A methionine on a helix of ribosomal protein L7Ae from Bacillaceae marks the site considered here, offering a flexible, nonpolar side chain near a loop and a short strand. L7Ae is the target, and the binder is a 126-residue nanobody.

Target sequence: MGKYLNLIGLAYRARKVSLGEDSILQDIRSRKATLVLIANDASGNTRKRLTDKCNSYDIPYRIVGSRQELSHALGKEDRVAVSVKDEGFAKKLMQLIND

Starting binder: QVQLQESGGGLVQAGGSLRLSCAASGGTISRYNMAWFRQAPGKAREFAAGIWSVFGVTDYEDSVKGRFTISRDNAKNTMYLQMNSLKPEDTAVYYCAADRRKNGRFKELIGEIPYWGKGTQVTVSS

Structure prediction before any mutation:
């Protein structure tokens, strides 16, 4: 299990993430999102909608993991993406994903 | 609008070091995601190292991790690539690149990057 997945779990328990496409899009539009993570097996439509919105609002994103891995890290089911709403978590996640 | 110029390339023996510079004009580098790409003869241009404007997070291709360090000096409006422990396989033209609008990883976005330098040759002899 990648170290970034453990950190996603911590960010969730700290109430620093949003789940669900509508909530994530709202976080992007309001610039509350500091990083958006998208599963590599997300549908083409979902990936395009989220990445286009991130680019429009200058929000970094990473396409990483699978729906199963993200859902497991969150203790949830059927999660395709996560919005991170904390700069400290976002910076560390980007570093772990890039390493 | 931003213009990029590389310098610092040259001939070096294997195991040696070089520092490449990418001076920017017409734009402030702290507002750009910036990267180094390289192209060996007869090969596709490939990502080597990147630095994002958000948080200053860096990324490296596996073949250069631990040997190359990307950095920037915002006061000089210049990005650097410190290349240590050079190998003949590092021989390539090195290009600096910049993009303000795309926020994914550079290696996934190479065809969409609008600003490129003219390149600087690095040759590593055995």
């Amino acid at each position: 299990m990648g170290k970034y997945l453990n950190l996603i779990g911590l960010a969730y328990r700290a109430r620093k993430v949003s789940l669900g496409e509508d909530s994530i899009l709202q976080d992007i539009r309001s610039r509350k999102a500091t990083l958006v993570l998208i599963a590599n097996d997300a549908s083409g439509n979902t990936r395009k909608r989220l990445t286009d919105k991130c680019n429009s609002y200058d929000i970094p994103y990473r396409i990483v993991g699978s729906r199963q891995e993200l859902s497991h890290a969150l203790g949830k089911e059927d999660r395709v993406a996560v919005s991170v709403k904390d700069e400290g978590f976002a910076k560390k996640l980007m570093q772990l994903i890039n390493d | 609008q931003v213009q990029l110029q590389e310098s610092g390339g040259g001939l070096v023996q294997a195991g040696g070091s070089l520092r490449l510079s990418c001076a920017a004009s017409g734009g402030t580098i702290s507002r750009y995601n910036m990267a180094w790409f390289r192209q060996a003869p007869g090969k596709a241009r490939e990502f080597a190292a990147g630095i994002w404007s958000v948080f200053g997070v860096t990324d490296y291709e596996d073949s250069v991790k631990g040997r190359f360090t990307i950095s920037r000096d915002n006061a000089k409006n210049t990005m650097y690539l410190q290349m240590n422990s050079l190998k003949p396989e590092d021989t390539a033209v090195y290009y600096c690149a910049a993009d303000r609008r795309k926020n994914g990883r550079f290696k996934e976005l190479i065809g969409e990057i609008p600003y490129w330098g003219k390149g600087t040759q690095v040759t590593v002899s055995s």

Every structure and outcome below comes from computation, and nothing has been measured. Numbering is sequential along each chain, with no antibody scheme.

That methionine, target Met94, initially meets Phe55 and Val57 of the binder's CDR2 loop, while CDR3 reaches target Asn55, Ile59 and Tyr61. Each candidate is made from, and compared with, the best design so far, called the parent.

## Candidate 1

Does mutating binder phenylalanine 55 to lysine impair binding?

Result: Yes, predicted binding is impaired, and the parent stays. Phe55 rests against target Glu87, Ala90, Lys91 and Met94, whereas the mutant cannot be placed reliably. Lysine probably covers this helix face poorly and brings a positive charge near target Lys91.

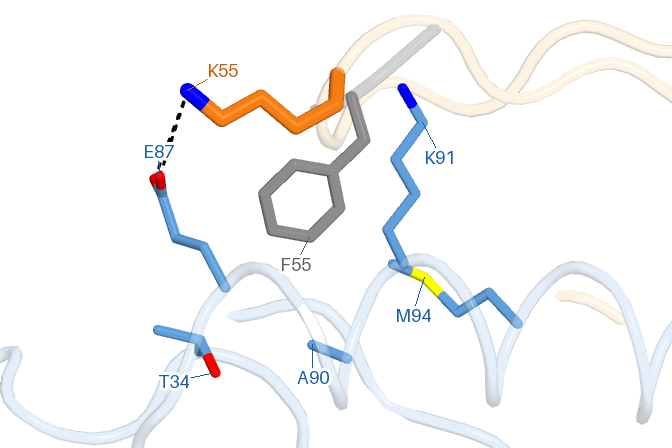
Phenylalanine 55 to lysine, with the old side chain gray, the new one orange, and target residues including Lys91 and Met94 blue. Dashes in these pictures mark polar contacts in a single prediction; some don't hold up in repeat predictions, and the text doesn't count them.

## Candidate 2

Does mutating binder valine 57 to proline and asparagine 103 to tyrosine leave binding intact?

Result: No, modelled binding suffers. In the parent, Val57 touches target Met94 and Gln95, while Asn103 has a backbone hydrogen bond to target Asn55 and lies against target Ile59 and Tyr61. No dependable pose emerges, so either proline's rigidity or tyrosine's bulk could be responsible.

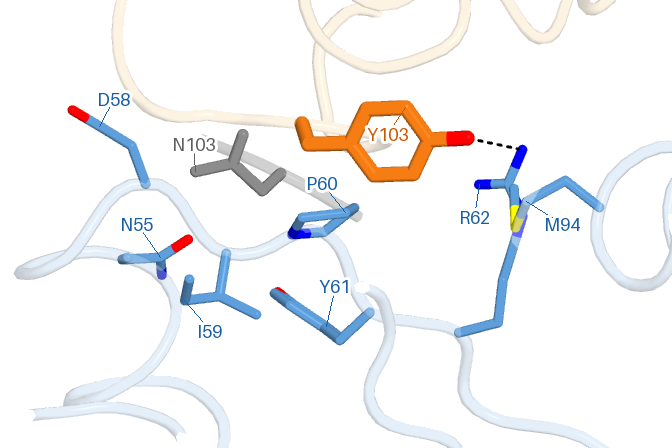
Asparagine 103 to tyrosine, with target Asn55, Ile59 and Tyr61.

## Candidate 3

Would mutating binder phenylalanine 55 to serine strengthen the grip on the target?

Result: No, the predicted grip weakens. The binder's position becomes uncertain, plausibly because a small polar side chain cannot replace the ring's broad contact with the target helix.

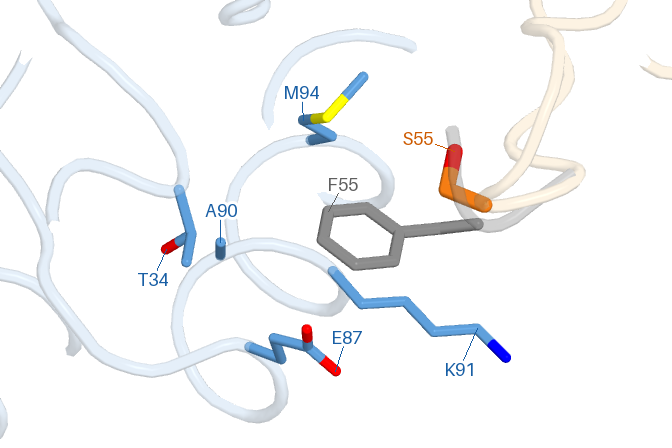
Phenylalanine 55 to serine, laid onto the parent's pose beside target Ala90, Lys91 and Met94.

## Candidate 4

What is the expected effect of mutating binder valine 57 to leucine, arginine 101 to tyrosine and lysine 102 to aspartate?

Result: Binding is expected to diminish. Val57 sits against the target helix, while Arg101 and Lys102 only graze target Asn55. Leucine may crowd the helix, or the more negative CDR3 may suit target Asp58 poorly, but there is no reliable pose to consult.

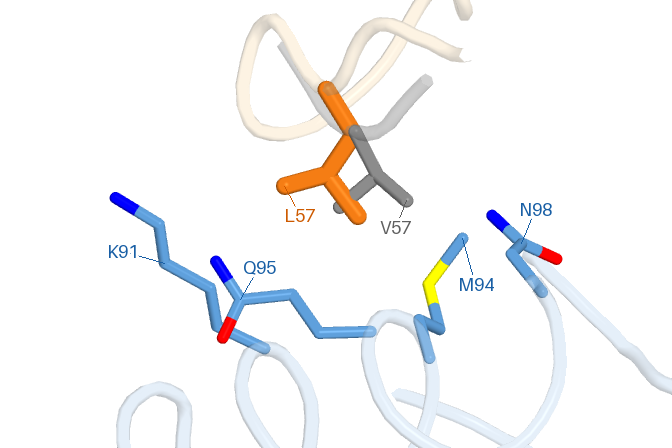
Valine 57 to leucine, with target Lys91, Met94, Gln95 and Asn98.

## Candidate 5

Does mutating binder phenylalanine 55 to proline and asparagine 103 to histidine improve recognition of the target?

Result: No, computed recognition worsens. Both the ring on the target helix and the residue beside target Tyr61 are replaced, and the complex has no convincing arrangement. Candidates 1 and 3 suggest that losing the ring could suffice.

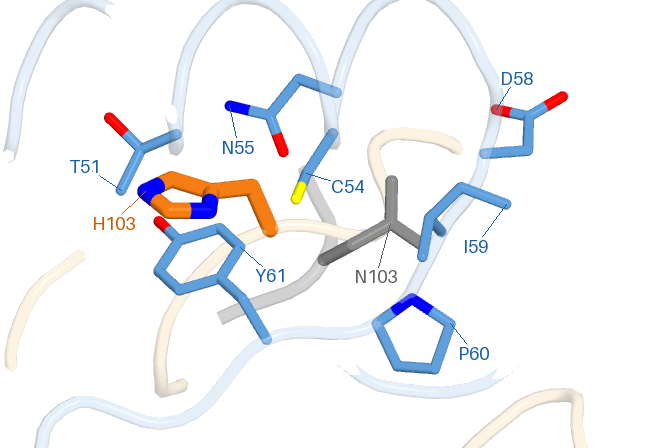
Asparagine 103 to histidine, laid onto the parent's pose near target Asn55, Ile59 and Tyr61.

## Candidate 6

Which way does affinity move on mutating binder tryptophan 52 to tyrosine, valine 54 to serine and aspartate 59 to asparagine?

Result: Upward, in the prediction, and this becomes the parent. Ser54 keeps valine's contact with target Pro60 and adds Met94, while binder Asn103 also reaches Pro60. Tyr52, like tryptophan, only brushes target Arg62 and Asn98, and binder residue 59 still meets Asn98. Smaller side chains may let CDR2 settle closer, though no single mutation can take the credit.

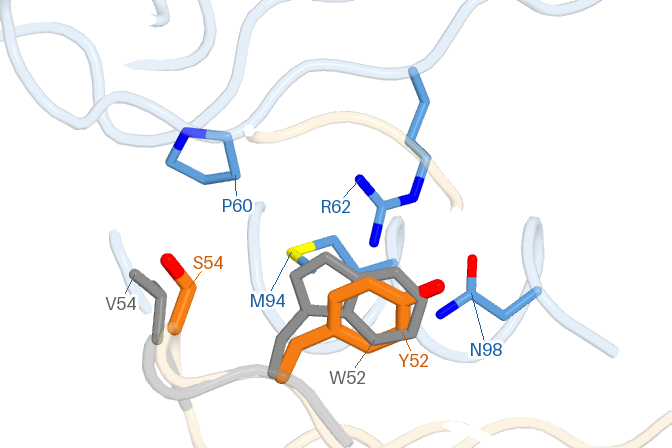
Valine 54 to serine and tryptophan 52 to tyrosine, with target Pro60, Arg62, Met94 and Asn98.

## Candidate 7

Does mutating binder arginine 105 to aspartate impair binding?

Result: Yes, binding is predicted to be impaired. Arg105 lies against target Arg62 despite their like charges, but Asp105 finds no lasting partner. Binder Lys102 also takes over Asn103's contacts with target Asn55, Asp58 and Ile59. Arginine's reach seems to be worth more than relief from repulsion.

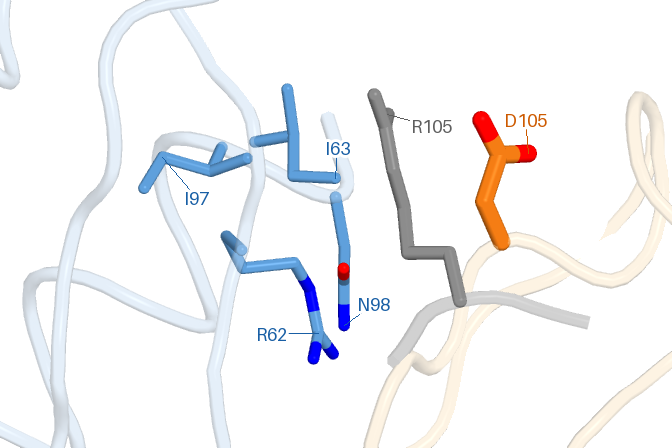
Arginine 105 to aspartate, with target Arg62, Ile63, Ile97 and Asn98.

## Candidate 8

Does mutating binder phenylalanine 55 to proline and arginine 101 to isoleucine leave binding intact?

Result: No, predicted binding is severely impaired. The mutant has no trustworthy pose. Since Arg101 hardly meets target Asn55, suspicion falls on Pro55, which removes the aromatic ring and constrains the backbone, although the two mutations are not separated.

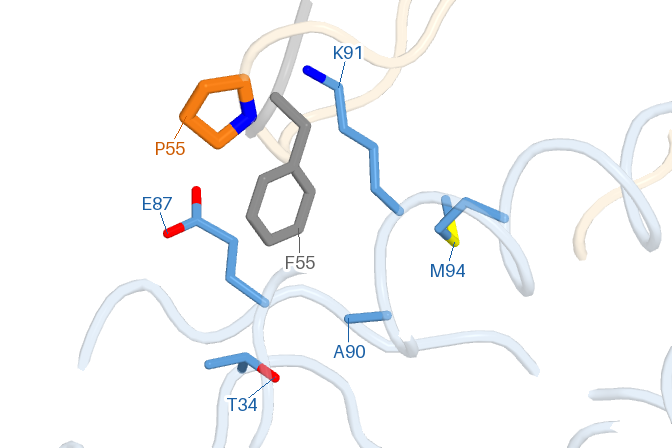
Phenylalanine 55 to proline, with target Glu87, Ala90, Lys91 and Met94.

## Candidate 9

Would mutating binder asparagine 59 to aspartate strengthen the grip?

Result: Yes, the modelled grip strengthens greatly, giving a new parent. Residue 59 touches target Asn98 either way, so the visible changes lie elsewhere. Binder Tyr52 now presses on target Arg62, and binder Arg105 hydrogen bonds to the backbone of target Asn98, its charge no longer close to Arg62. Binder Ser54 loses target Met94, and binder Asn103 loses target Pro60.

The restored negative charge may help orient Arg105. This reversal also implies that candidate 6 owes its gain to position 52, position 54 or both.

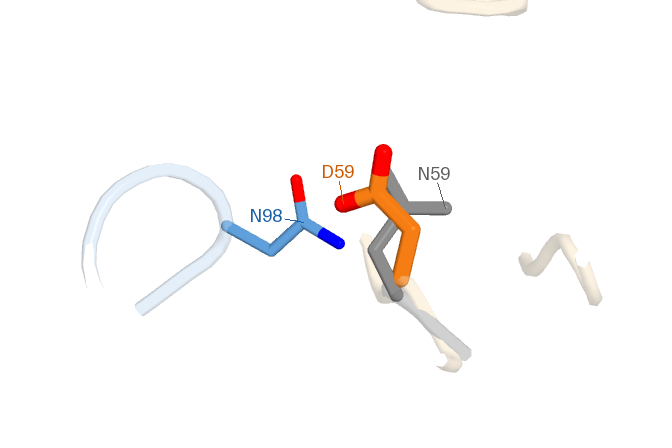
Asparagine 59 to aspartate, with target Asn98.

## Candidate 10

What effect is expected from mutating binder lysine 102 to glutamine and glycine 104 to aspartate?

Result: Binding is expected to diminish sharply. Lys102 only skims target Asn55, as Gly104 does target Tyr61 and Arg62, and the mutant cannot be positioned with confidence. Such faint contacts do not explain so large a loss.

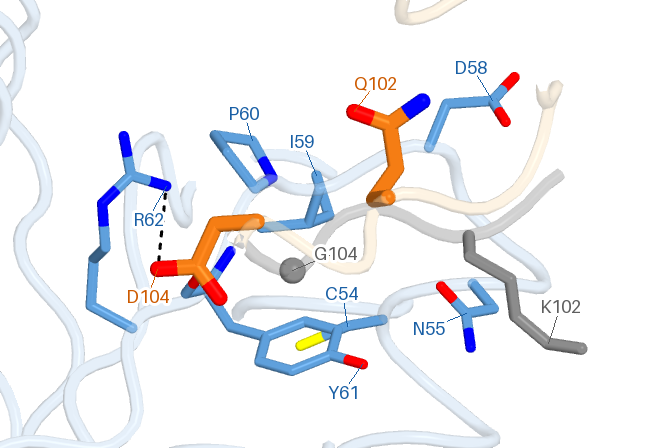
Lysine 102 to glutamine and glycine 104 to aspartate, with target Asn55, Asp58, Tyr61 and Arg62.

## Candidate 11

Does mutating binder valine 57 to threonine and aspartate 59 to serine improve recognition?

Result: No, predicted recognition is far worse. Threonine puts a hydroxyl where valine meets target Met94 and Gln95, and serine removes the carboxylate near target Asn98 that candidate 9 favors. Either could matter, and the new contacts are too uncertain to say which.

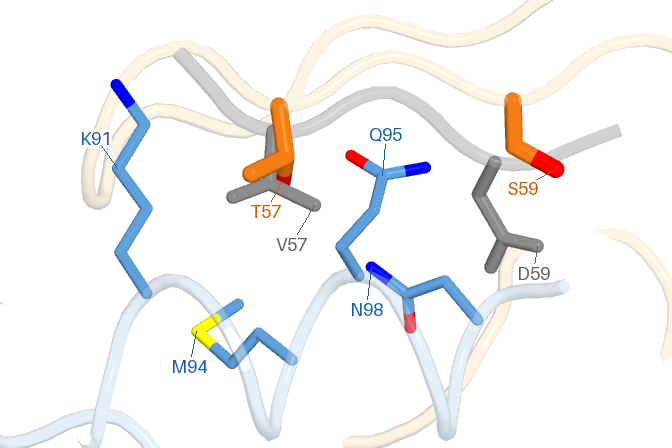
Valine 57 to threonine and aspartate 59 to serine, with target Met94, Gln95 and Asn98.

## Candidate 12

In which direction does affinity move on mutating binder lysine 102 to leucine and glycine 104 to leucine?

Result: Computed affinity moves upward, and both leucines are carried forward. The pose shifts, and two marginal positions join the interface. Leu102 lies along target Asp58, Ile59, Pro60 and Tyr61, pairing its backbone with that of Tyr61, and both leucines make backbone hydrogen bonds to target Arg62. Nonpolar packing may help hold CDR3 against the strand.

In CDR2, Tyr52 trades target Arg62 for Asn98, Ser54 regains target Met94, and Phe55 adds target Thr34. Binder Val57 loses Met94, and binder Thr58 loses its backbone hydrogen bond to Asn98.

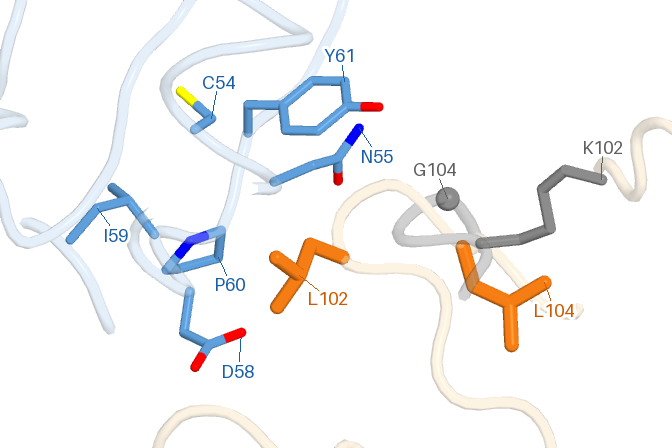
Lysine 102 to leucine and glycine 104 to leucine, with the old binder laid onto the new pose beside target Asp58 through Tyr61.

## Candidate 13

Does mutating binder serine 53 to arginine and phenylalanine 55 to tyrosine impair binding?

Result: No, predicted binding improves, and this is the new parent. Where Ser53 has no steady partner, Arg53 forms a salt bridge with target Asp58. Tyr55 keeps the ring's contacts, adds target Pro60 and hydrogen bonds to the backbone of target Thr34. Binder Val57 also gains target Lys91 and Met94. Each mutation adds a plausible polar interaction, so their shares remain unknown.

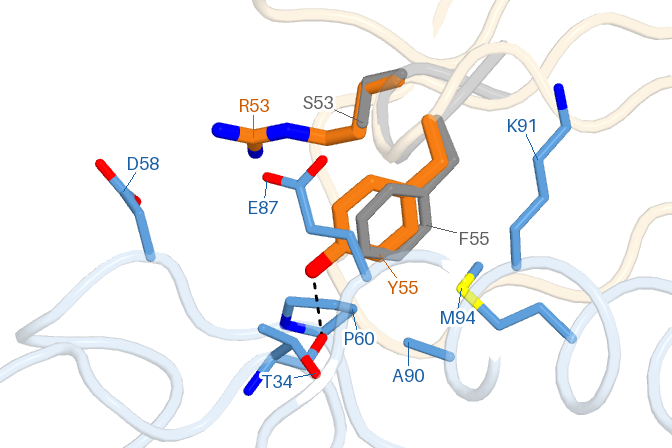
Phenylalanine 55 to tyrosine and serine 53 to arginine, with target Thr34, Asp58, Pro60 and Met94.

## Candidate 14

Does mutating binder tyrosine 55 to lysine leave binding intact?

Result: No, modelled binding deteriorates greatly. The ring against the helix and the hydroxyl suited to target Thr34 both disappear, and no reliable pose remains. As in candidate 1, a flexible charged chain seems a poor substitute for a flat ring.

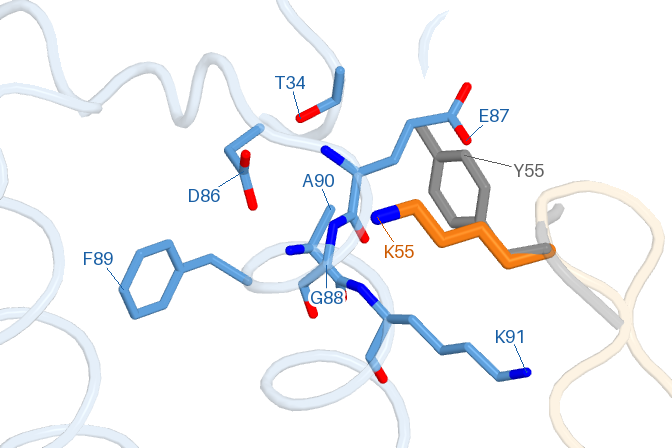
Tyrosine 55 to lysine, laid onto the parent's pose near target Thr34, Glu87, Ala90 and Lys91.

## Candidate 15

Would mutating binder tyrosine 52 to phenylalanine, serine 54 to glycine and tyrosine 55 to leucine strengthen the grip?

Result: No, the predicted grip is much weaker. Leu55 retains target Glu87, Ala90 and Lys91 but loses Thr34, Pro60 and Met94, and Gly54 gives up serine's contacts. Phe52 adds target Met94, yet binder Arg105 loses its packing against target Arg62 and a hydrogen bond to the backbone of target Ile97, while its charge nears Arg62. Hydrophobicity alone may be insufficient at position 55, though three mutations share this outcome.

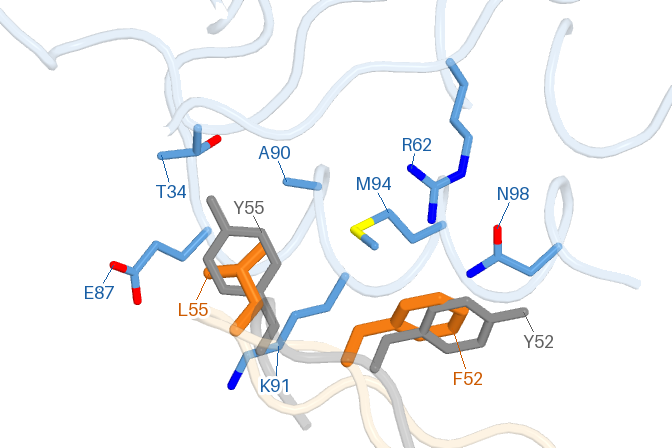
Tyrosine 55 to leucine and tyrosine 52 to phenylalanine, with target Thr34, Arg62, Met94 and Asn98.

## Candidate 16

What is the expected effect of mutating binder aspartate 59 to threonine and asparagine 103 to leucine?

Result: Binding is expected to fall steeply. Thr59 removes a like-charge pairing with target Asp99 but scarcely touches the target. Leu103 extends from target Tyr61 to Arg62 and Ile63, and binder Thr58 gains a backbone hydrogen bond to target Gln95. However, binder Leu102 loses target Pro60 and its backbone pairing with Tyr61, and binder Val57 loses target Lys91. Those losses, or that of the aspartate itself, may outweigh the gains.

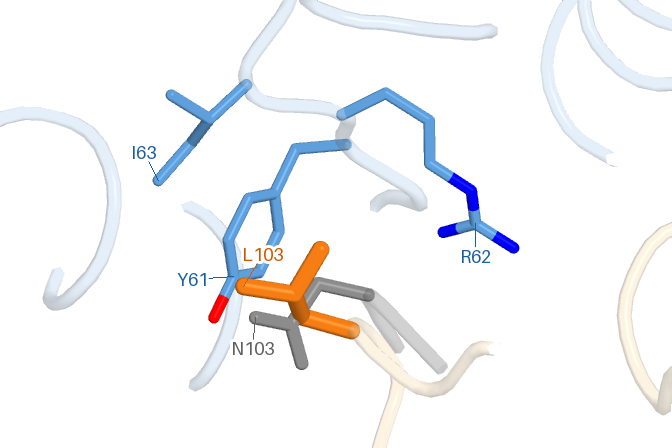
Asparagine 103 to leucine, with target Tyr61, Arg62 and Ile63.

## Candidate 17

Does mutating binder serine 54 to methionine, tyrosine 55 to histidine and asparagine 103 to tryptophan improve recognition?

Result: No, computed recognition worsens greatly. His55 preserves the hydrogen bond to target Thr34 but loses Pro60 and Met94, and Met54 keeps only target Pro60. Trp103 still meets just target Tyr61, while binder Leu102 loses its backbone pairing there. The bond to Thr34 apparently cannot offset these combined changes.

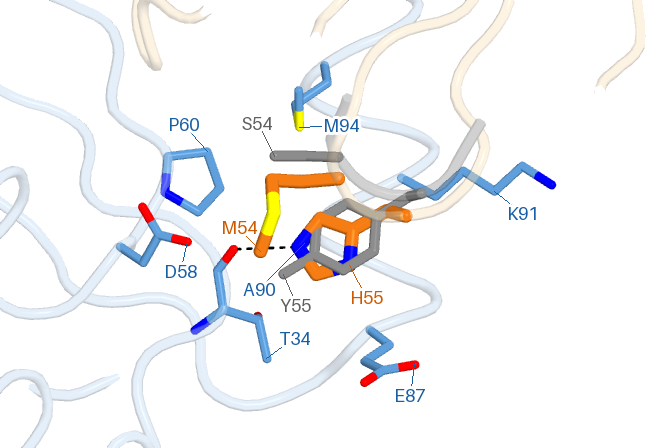
Tyrosine 55 to histidine and serine 54 to methionine, with target Thr34, Pro60 and Met94.

## What the target favors

Candidate 13 is the best design, with a confidently modelled interface and far better predicted binding than the start. It carries Tyr52, Arg53, Ser54, Tyr55, Leu102 and Leu104 as its mutations.

Final binder: QVQLQESGGGLVQAGGSLRLSCAASGGTISRYNMAWFRQAPGKAREFAAGIYRSYGVTDYEDSVKGRFTISRDNAKNTMYLQMNSLKPEDTAVYYCAADRRLNLRFKELIGEIPYWGKGTQVTVSS

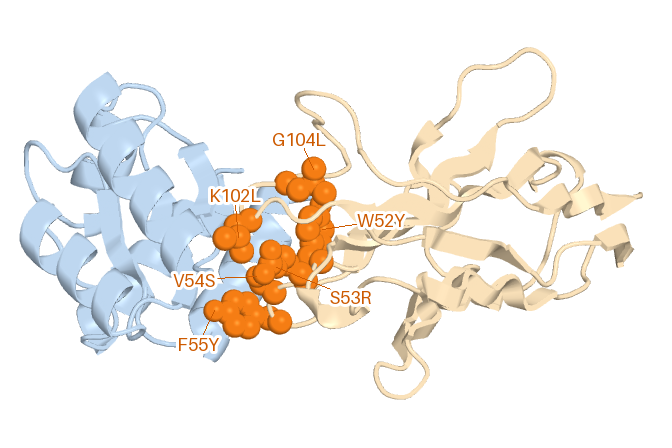
The final complex, with the target pale blue, the binder pale orange and side chains that differ from the start as orange spheres.

In CDR2, the predictions favor a six-membered aromatic ring at position 55, with tyrosine covering the helix around target Met94 and bonding to the backbone of target Thr34. Around it, the favored combination has small Ser54 on target Pro60, nonpolar Val57 on the helix, Tyr52 on target Asn98 and positive Arg53 facing target Asp58. Aspartate outperforms asparagine at binder position 59, although it later sits near the like charge of target Asp99.

In CDR3, they favor the leucine pair at 102 and 104, with backbone hydrogen bonds to target Tyr61 and Arg62. Long, basic side chains reach the end of the target chain, where binder Arg105 bonds to target Ile97 and binder Lys107, never varied, forms a salt bridge with Asp99.

The predictions argue against lysine or serine at binder position 55 and aspartate at 105. Less certainly, because these changes come only in combination, they discourage proline, leucine or histidine at 55, replacing Val57, and bulky substitutes for Asn103, which can accompany loss of the backbone pairing with target Tyr61.